Q: What is the target, and where does the binder meet it?

A: It is a bacterial PIN domain nuclease. The site is a mostly helical surface where hydrophobic side chains lie among charged ones, with loops at its edges.

Q: The binder is a nanobody, and both chains are numbered sequentially, with no antibody numbering scheme.

The target is: MPVDVIIDTNIWIDFFGNESDPTLETILSEGRGYLTPIIVSELISGCRNVKDEEQIISLIRDLPVIDCPLDHWERVGYLRRLCQKKGINLTIPDAHIAQCTLDMDGLLLTRDQVFIKAARVIGLRLF

The starting nanobody is: QVQLVESGGGLAQAGGSLRLSCAASGRVPLILAMAWFRQPPGKEREFVAAGRKNLRFKYYADSVKGRFTISRDNAKNTVYLQMNSLKPEDTAVYYCAAGFFGLGPEEEYYGYWGQGTQVTVSS

The predicted pose of the binder on its target:
Amino acid sequence: MPVDVIIDTNIWIDFFGNESDPTLETILSEGRGYLTPIIVSELISGCRNVKDEEQIISLIRDLPVIDCPLDHWERVGYLRRLCQKKGINLTIPDAHIAQCTLDMDGLLLTRDQVFIKAARVIGLRLF
Amino acid sequence: QVQLVESGGGLAQAGGSLRLSCAASGRVPLILAMAWFRQPPGKEREFVAAGRKNLRFKYYADSVKGRFTISRDNAKNTVYLQMNSLKPEDTAVYYCAAGFFGLGPEEEYYGYWGQGTQVTVSS
């Protein structure tokens, strides 16, 4: 069965700044791409002009955003604590992104090395 | 926080079957995965099976594939281990475990543990 993919902020930024990302394009064409609430916020805060903002608003409208009730945020806290015990310092935004991926049984598409380090500790699946 | 209670252990003959149950209570919405581990006499605790709460994804140790099945009753917050074609080497204390993270064989994935239930398989 196809597995849904959370696409990290830096992948989006590179995609909008570059013309081609075949991996991302395939994920999107298959309808598998997800946003998280924090990724939405990071994308908006990174906009420099009206054109960028229009692209981001269109994206938010067209992709599902994972729901993050209180129990998700409690798991984020536990995840950060486990990673800290293993010498891996996740920010709250990164721990949230990782936990969203775990909550949905999905994959995370990212270039950030902190997720590669954390993957075995928390059972995170990377694209 | 989360309490796990195993039941269904006991004595079985080789070739027989048992079904273990693990009832979860407390902060049950936090749980994303449930697993079974076992500790044979005189040996280290070892992974048996795990499943996501939606059971779309299941993971089995090679030694039990095809013989053991993990299943769940979401209404009762209970996970089951159906053990068929039992062998004397399946003799162990079986532990239920629950976690908030990924699915896999590592004990560190699971933050909450039951007290265990004895399974004994005679030849």
């Amino acid at each position: 069965m196809p597995v849904d993919v959370i696409i990290d902020t830096n992948i989006w930024i590179d995609f909008f700044g570059n013309e081609s990302d075949p991996t991302l394009e395939t994920i999107l064409s298959e309808g598998r791409g997800y946003l998280t609430p924090i990724i939405v916020s990071e994308l908006i805060s990174g906009c420099r002009n009206v054109k960028d903002e229009e692209q981001i608003i269109s994206l938010i409208r067209d992709l599902p955003v994972i729901d993050c009730p209180l129990d998700h945020w409690e798991r984020v806290g536990y995840l950060r604590r486990l990673c800290q015990k293993k010498g891996i310092n996740l920010t709250i935004p990164d721990a949230h992104i990782a936990q969203c991926t775990l909550d949905m049984d999905g994959l995370l598409l990212t270039r950030d090395q902190v997720f590669i380090k954390a993957a075995r500790v928390i059972g995170l699946r990377l694209f | 926080q989360v309490q796990l209670v195993e039941s269904g252990g006991g004595l079985a003959q080789a070739g027989g079957s048992l079904r273990l149950s693990c009832a979860a209570s407390g902060r049950v919405p936090l749980i994303l995965a449930m697993a079974w581990f076992r500790q044979p006499p005189g040996k280290e605790r070892e992974f048996v099976a795990a499943g996501r709460k939606n059971l779309r994804f299941k993971y089995y140790a090679d030694s039990v594939k095809g013989r053991f099945t993990i299943s769940r009753d979401n209404a009762k917050n209970t996970v089951y281990l159906q053990m068929n074609s039992l062998k004397p080497e399946d003799t162990a204390v079986y532990y239920c475990a629950a976690g908030f993270f990924g699915l896999g064989p590592e004990e560190e994935y699971y933050g909450y543990w039951g007290q265990g239930t004895q399974v004994t398989v005679s030849s």

What kind of evidence is there?

A: Every structure and outcome here is computed, and no binding has been measured. Each design is compared with the running best, initially the starting nanobody.

Q: What does K53→R do in the nanobody's CDR2?

A: Computed binding goes down. K53 has no steady contact with the target, and with arginine the complex cannot be placed reliably. The charge is unchanged, and the contacts don't explain the drop.

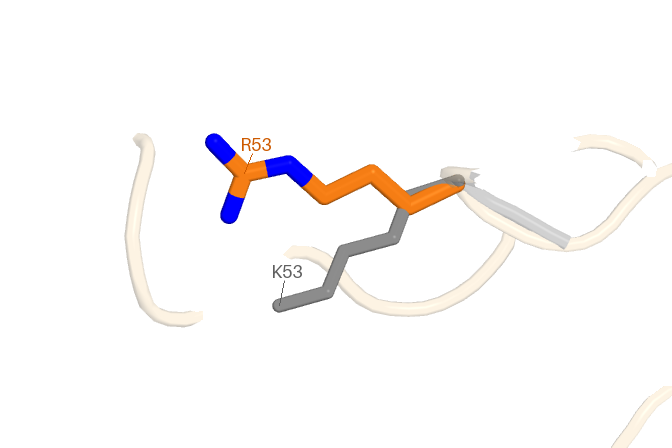
K53→R is overlaid on the earlier pose, with the old side chain gray and the new one orange; target residues, blue in these close-ups, are too distant to appear. Each close-up shows one of several predicted models, with close polar atoms joined by dashes; only those that persist from model to model count as bonds in the text.

Q: And R56→V, in the same loop?

A: This design is predicted to bind more weakly. R56 also makes no lasting contact, and the valine design has an uncertain pose, so the cause is unclear.

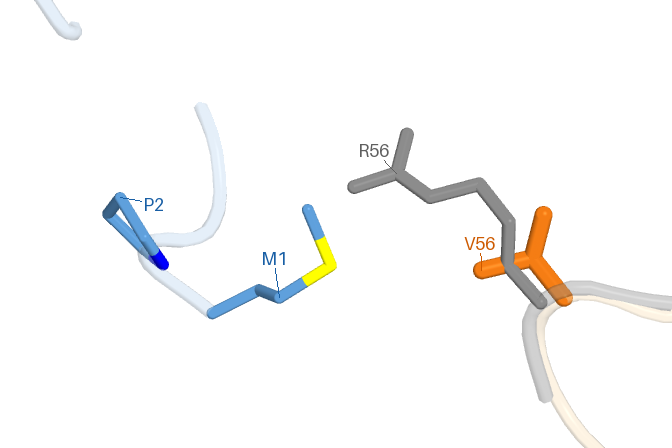
R56→V is overlaid on the earlier pose, with target M1 and P2.

Q: What about P29→S in CDR1?

A: It is predicted to improve binding and becomes the running best. Proline offers a backbone hydrogen bond to target R75. Serine keeps that and adds one to target D71, plausibly because its hydroxyl suits a carboxylate in a way proline's ring cannot. Elsewhere, binder Y109 gains contact with target V121.

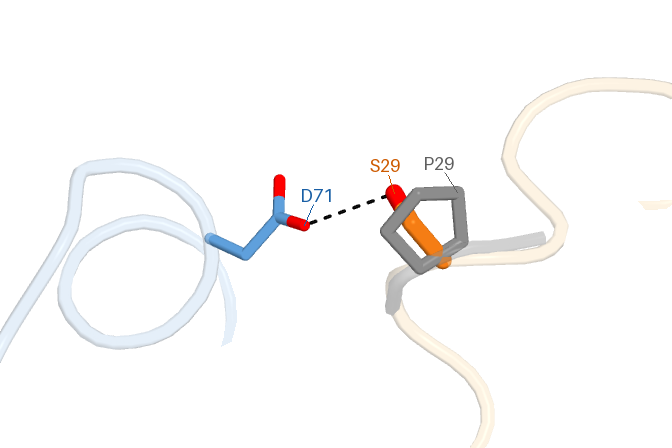
P29→S is shown with target D71.

Q: With S29 in place, how does F57→S in CDR2 fare?

A: Computed binding goes up, and S57 joins the running best. Phenylalanine rests against target D105, whereas serine hydrogen-bonds to it. A small polar group is probably a better neighbor for that charge than a nonpolar ring.

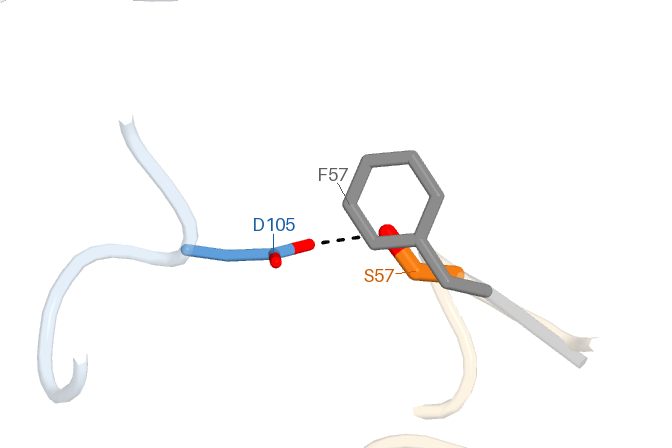
F57→S is shown with target D105.

Q: What happens with F100→L in CDR3?

A: The replacement is computed to be strongly unfavorable. F100 lies against target R75 and Y78, and its backbone hydrogen-bonds to Q99. With leucine, no dependable pose emerges. A flat ring can stack with arginine and tyrosine, which may be what leucine fails to supply.

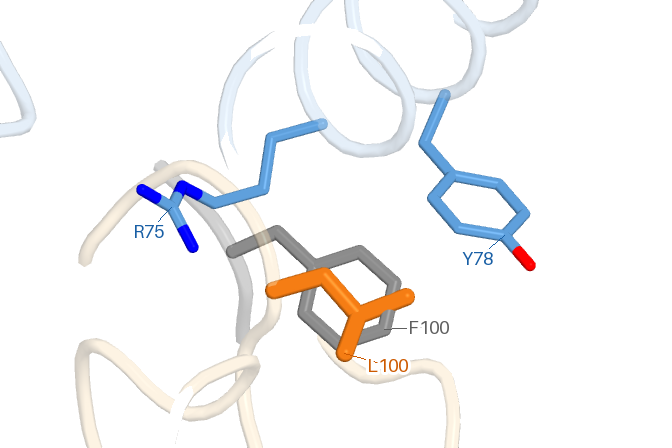
F100→L is shown with target R75 and Y78.

Q: How does R56→V behave now that both serines are present?

A: Predicted binding is essentially unchanged, and the running best keeps R56. Neither side chain holds a steady contact. The same replacement was computed to be unfavorable earlier, so its effect may depend on the surrounding sequence.

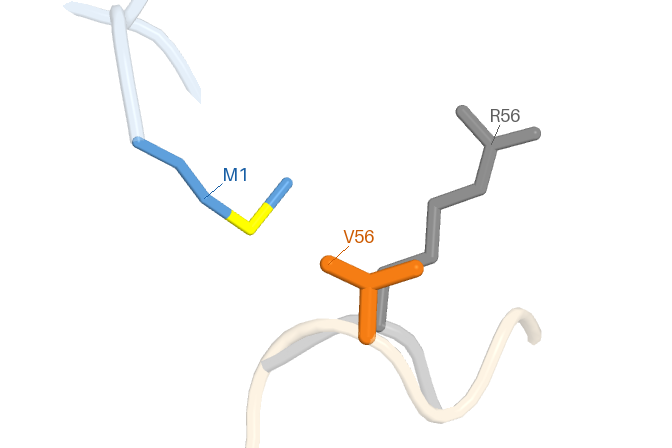
R56→V is shown with target M1.

Q: What does F101→Y do in CDR3?

A: The design is predicted to bind much more weakly. F101 nestles among target Y78, L79, L82 and I122. Tyrosine hydrogen-bonds to the Y78 backbone and still meets Y78, L79 and L82, but loses I122. Accommodating the hydroxyl may shift the ring out of its fit in this hydrophobic pocket.

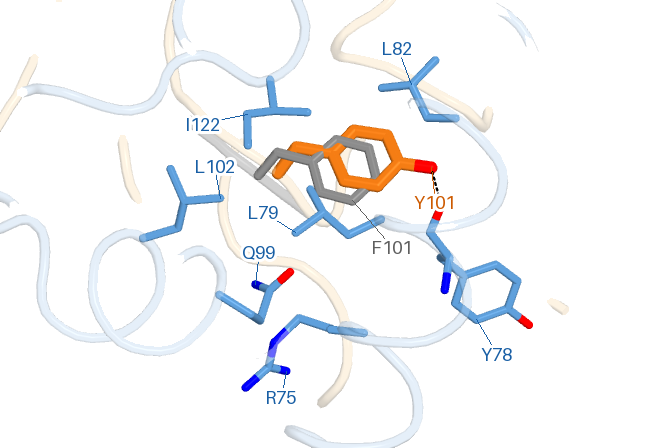
F101→Y is shown with target residues including Y78, L79, L82 and I122.

Q: And the same replacement next door, F100→Y?

A: It is computed to be neutral, so F100 stays. Tyrosine preserves the packing against target R75 and Y78 and the backbone bond to Q99. The ring seems to do the work, with the hydroxyl finding no partner on the target.

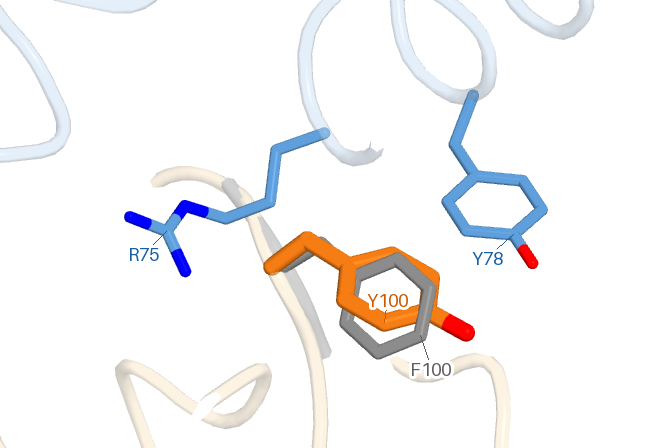
F100→Y is shown with target R75 and Y78.

Q: How does L30→R in CDR1 turn out?

A: Computed binding falls sharply. L30 sits against target D71 and E74, with a backbone hydrogen bond to R75, while the arginine design has no well-defined pose. The acids might seem to invite a positive charge, but target R75 is close and binder R27 already pairs with E74, so repulsion or crowding may prevail.

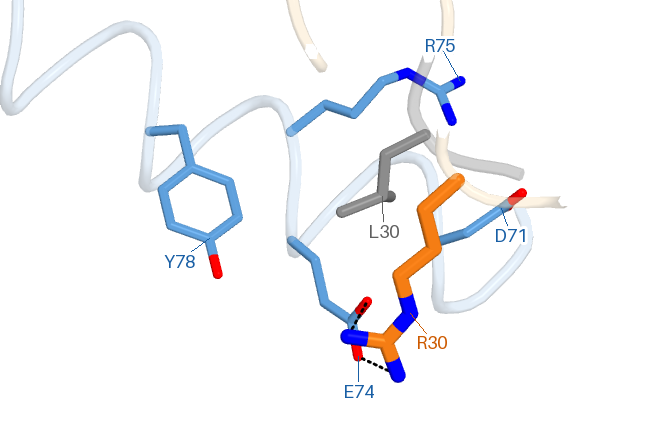
L30→R is shown with target D71, E74, R75 and Y78.

Q: What about F100→I?

A: It is predicted to impair binding severely. Where phenylalanine engages target R75, Y78 and Q99, isoleucine leaves the binder's placement uncertain. Alongside the leucine and tyrosine results, this suggests that the position needs an aromatic ring, and that hydrophobicity alone is insufficient.

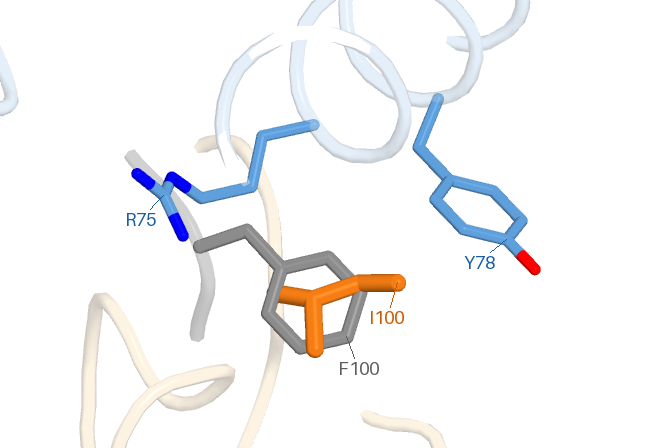
F100→I is shown with target R75 and Y78.

Q: What is the effect of R52→I in CDR2?

A: Much weaker binding is predicted. R52 hydrogen-bonds to the backbones of target L102 and D103 and lies against D105. The isoleucine design yields no trustworthy pose, probably because a short nonpolar side chain cannot donate those bonds or complement the acidic surroundings.

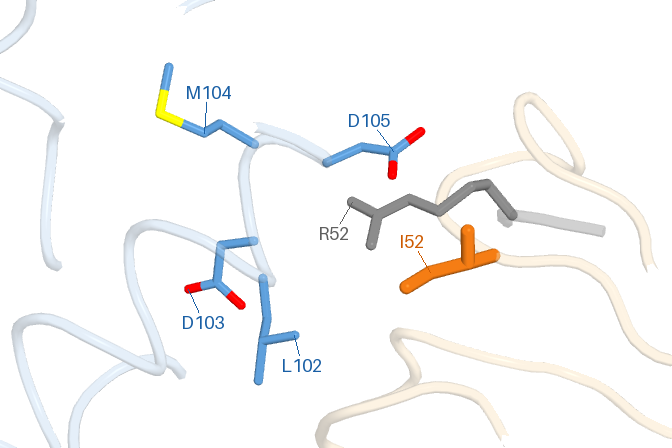
R52→I is shown with target L102, D103, M104 and D105.

Q: How does F101→L compare?

A: Computed binding holds about level, and F101 is retained. Leucine gives up target Y78 and L82 but keeps L79 and I122. Given the tyrosine result, staying nonpolar and reaching I122 appear to matter more here than having a ring.

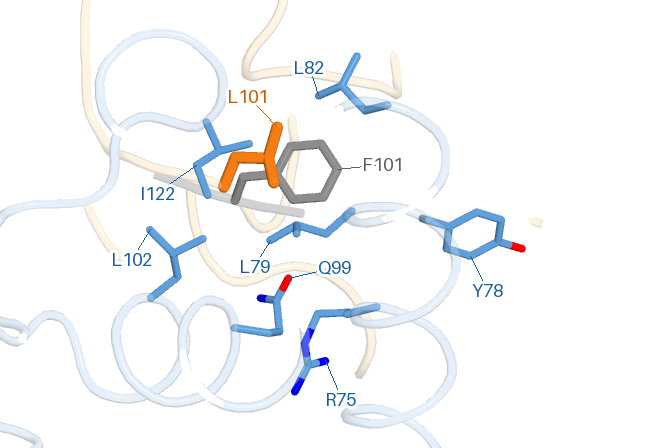
F101→L is shown with target residues including Y78, L79, L82 and I122.

Q: And G102→R, also in CDR3?

A: This is computed to be highly unfavorable. G102 forms a backbone-to-backbone hydrogen bond with target I122, and with arginine the pose becomes unreliable. Such a close approach may leave no room for a large side chain, or may need a backbone shape that glycine adopts easily.

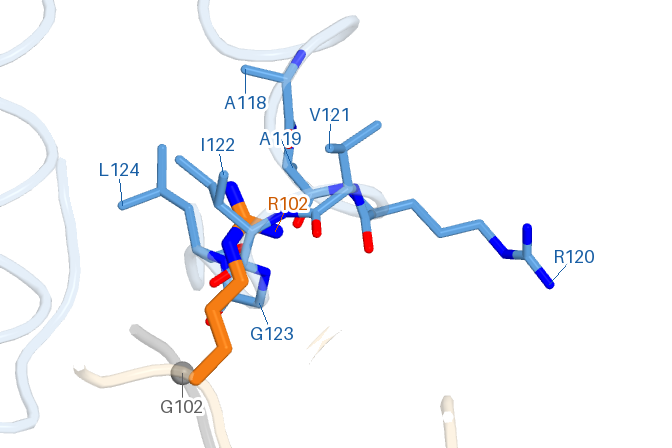
G102→R is overlaid on the earlier pose, with target residues including V121, I122 and G123.

Q: What does Y109→W do, further along CDR3?

A: The design is predicted to bind more tightly and takes over as the running best. Tyrosine covers target V121, I122 and G123. Tryptophan keeps these contacts and adds a hydrogen bond to the V121 backbone, while binder E108 gains packing against target L82. The indole likely suits this spot by combining a broad face with an NH donor.

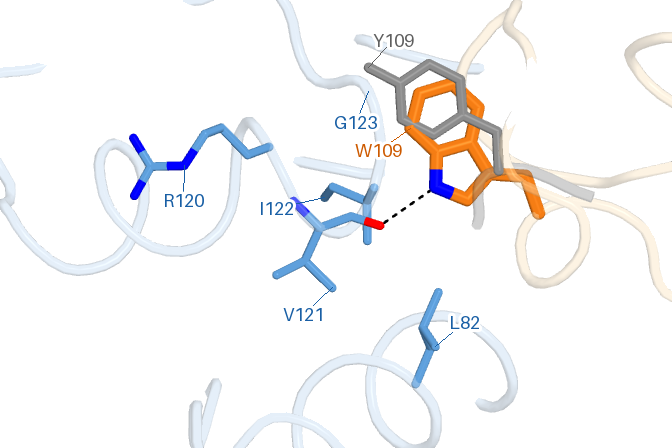
Y109→W is shown with target residues including L82, V121, I122 and G123.

Q: With W109 carried forward, what does F100→Y do?

A: Again, predicted binding hardly moves, and F100 remains. Both rings contact target R75 and Y78, and the backbone bond to Q99 persists.

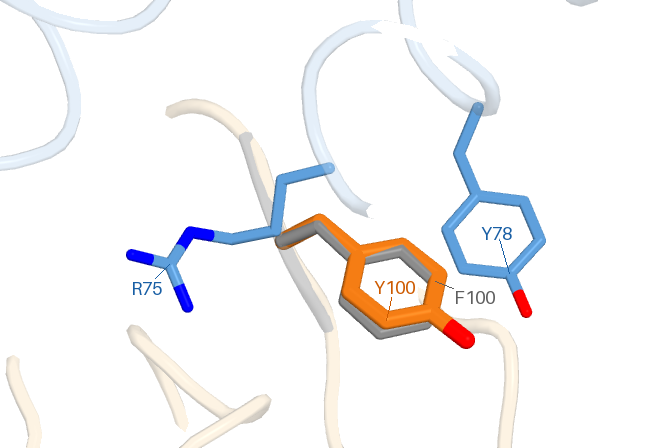
F100→Y is shown with target R75 and Y78.

Q: What about G104→T in CDR3?

A: Computed binding goes down steeply. G104 has no stable target contact, and threonine only grazes target V121. Binder W109 trades target G123 for L82 and K86, and binder E108 loses its contact with L82. The branched side chain may reshape the loop and displace these residues.

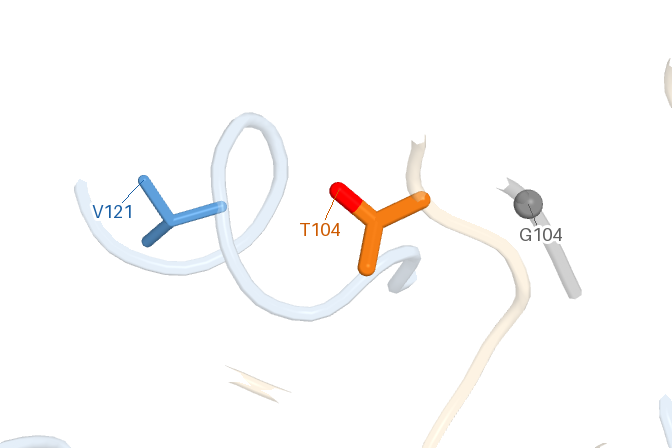
G104→T is shown with target V121.

Q: Which design is best overall?

A: The one with P29→S + F57→S + Y109→W. It is predicted to bind much more tightly than the start, though its modelled interface is only moderately certain.

Its sequence is: QVQLVESGGGLAQAGGSLRLSCAASGRVSLILAMAWFRQPPGKEREFVAAGRKNLRSKYYADSVKGRFTISRDNAKNTVYLQMNSLKPEDTAVYYCAAGFFGLGPEEEWYGYWGQGTQVTVSS

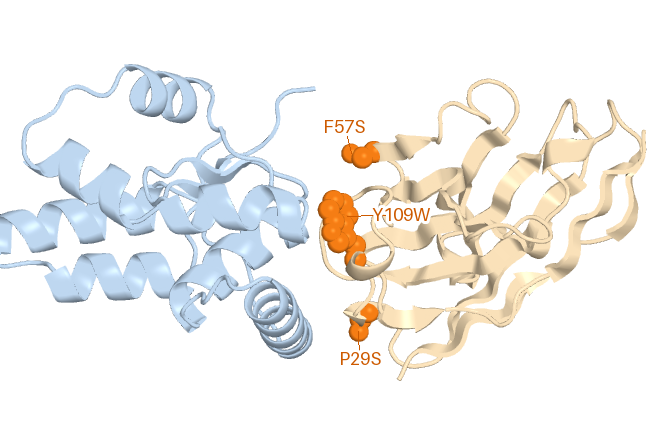
The final complex has the target in pale blue, the binder in pale orange and the changed side chains as orange spheres.

Q: What does this target want from a binder?

A: The predictions favor a hydrophobic CDR3 core: an aromatic ring at binder position 100 against target R75 and Y78, phenylalanine or leucine at 101 against target L79 and I122, and tryptophan at 109 over target V121 to G123. Around that core, they favor serines at 29 and 57 bonding to target D71 and D105, arginine at 52 reaching the target's L102 and D103 backbones, and leucine at 30. Binder R27 and E108 form modelled salt bridges, the first with target D71 and E74 and the second with K86, though neither is varied.

The predictions argue against branched aliphatic side chains at 100, tyrosine at 101, arginine at 30 or 53, removing the arginine at 52, and adding bulk to the glycines at 102 and 104. An extra hydrogen bond appears to help when the core's packing survives it.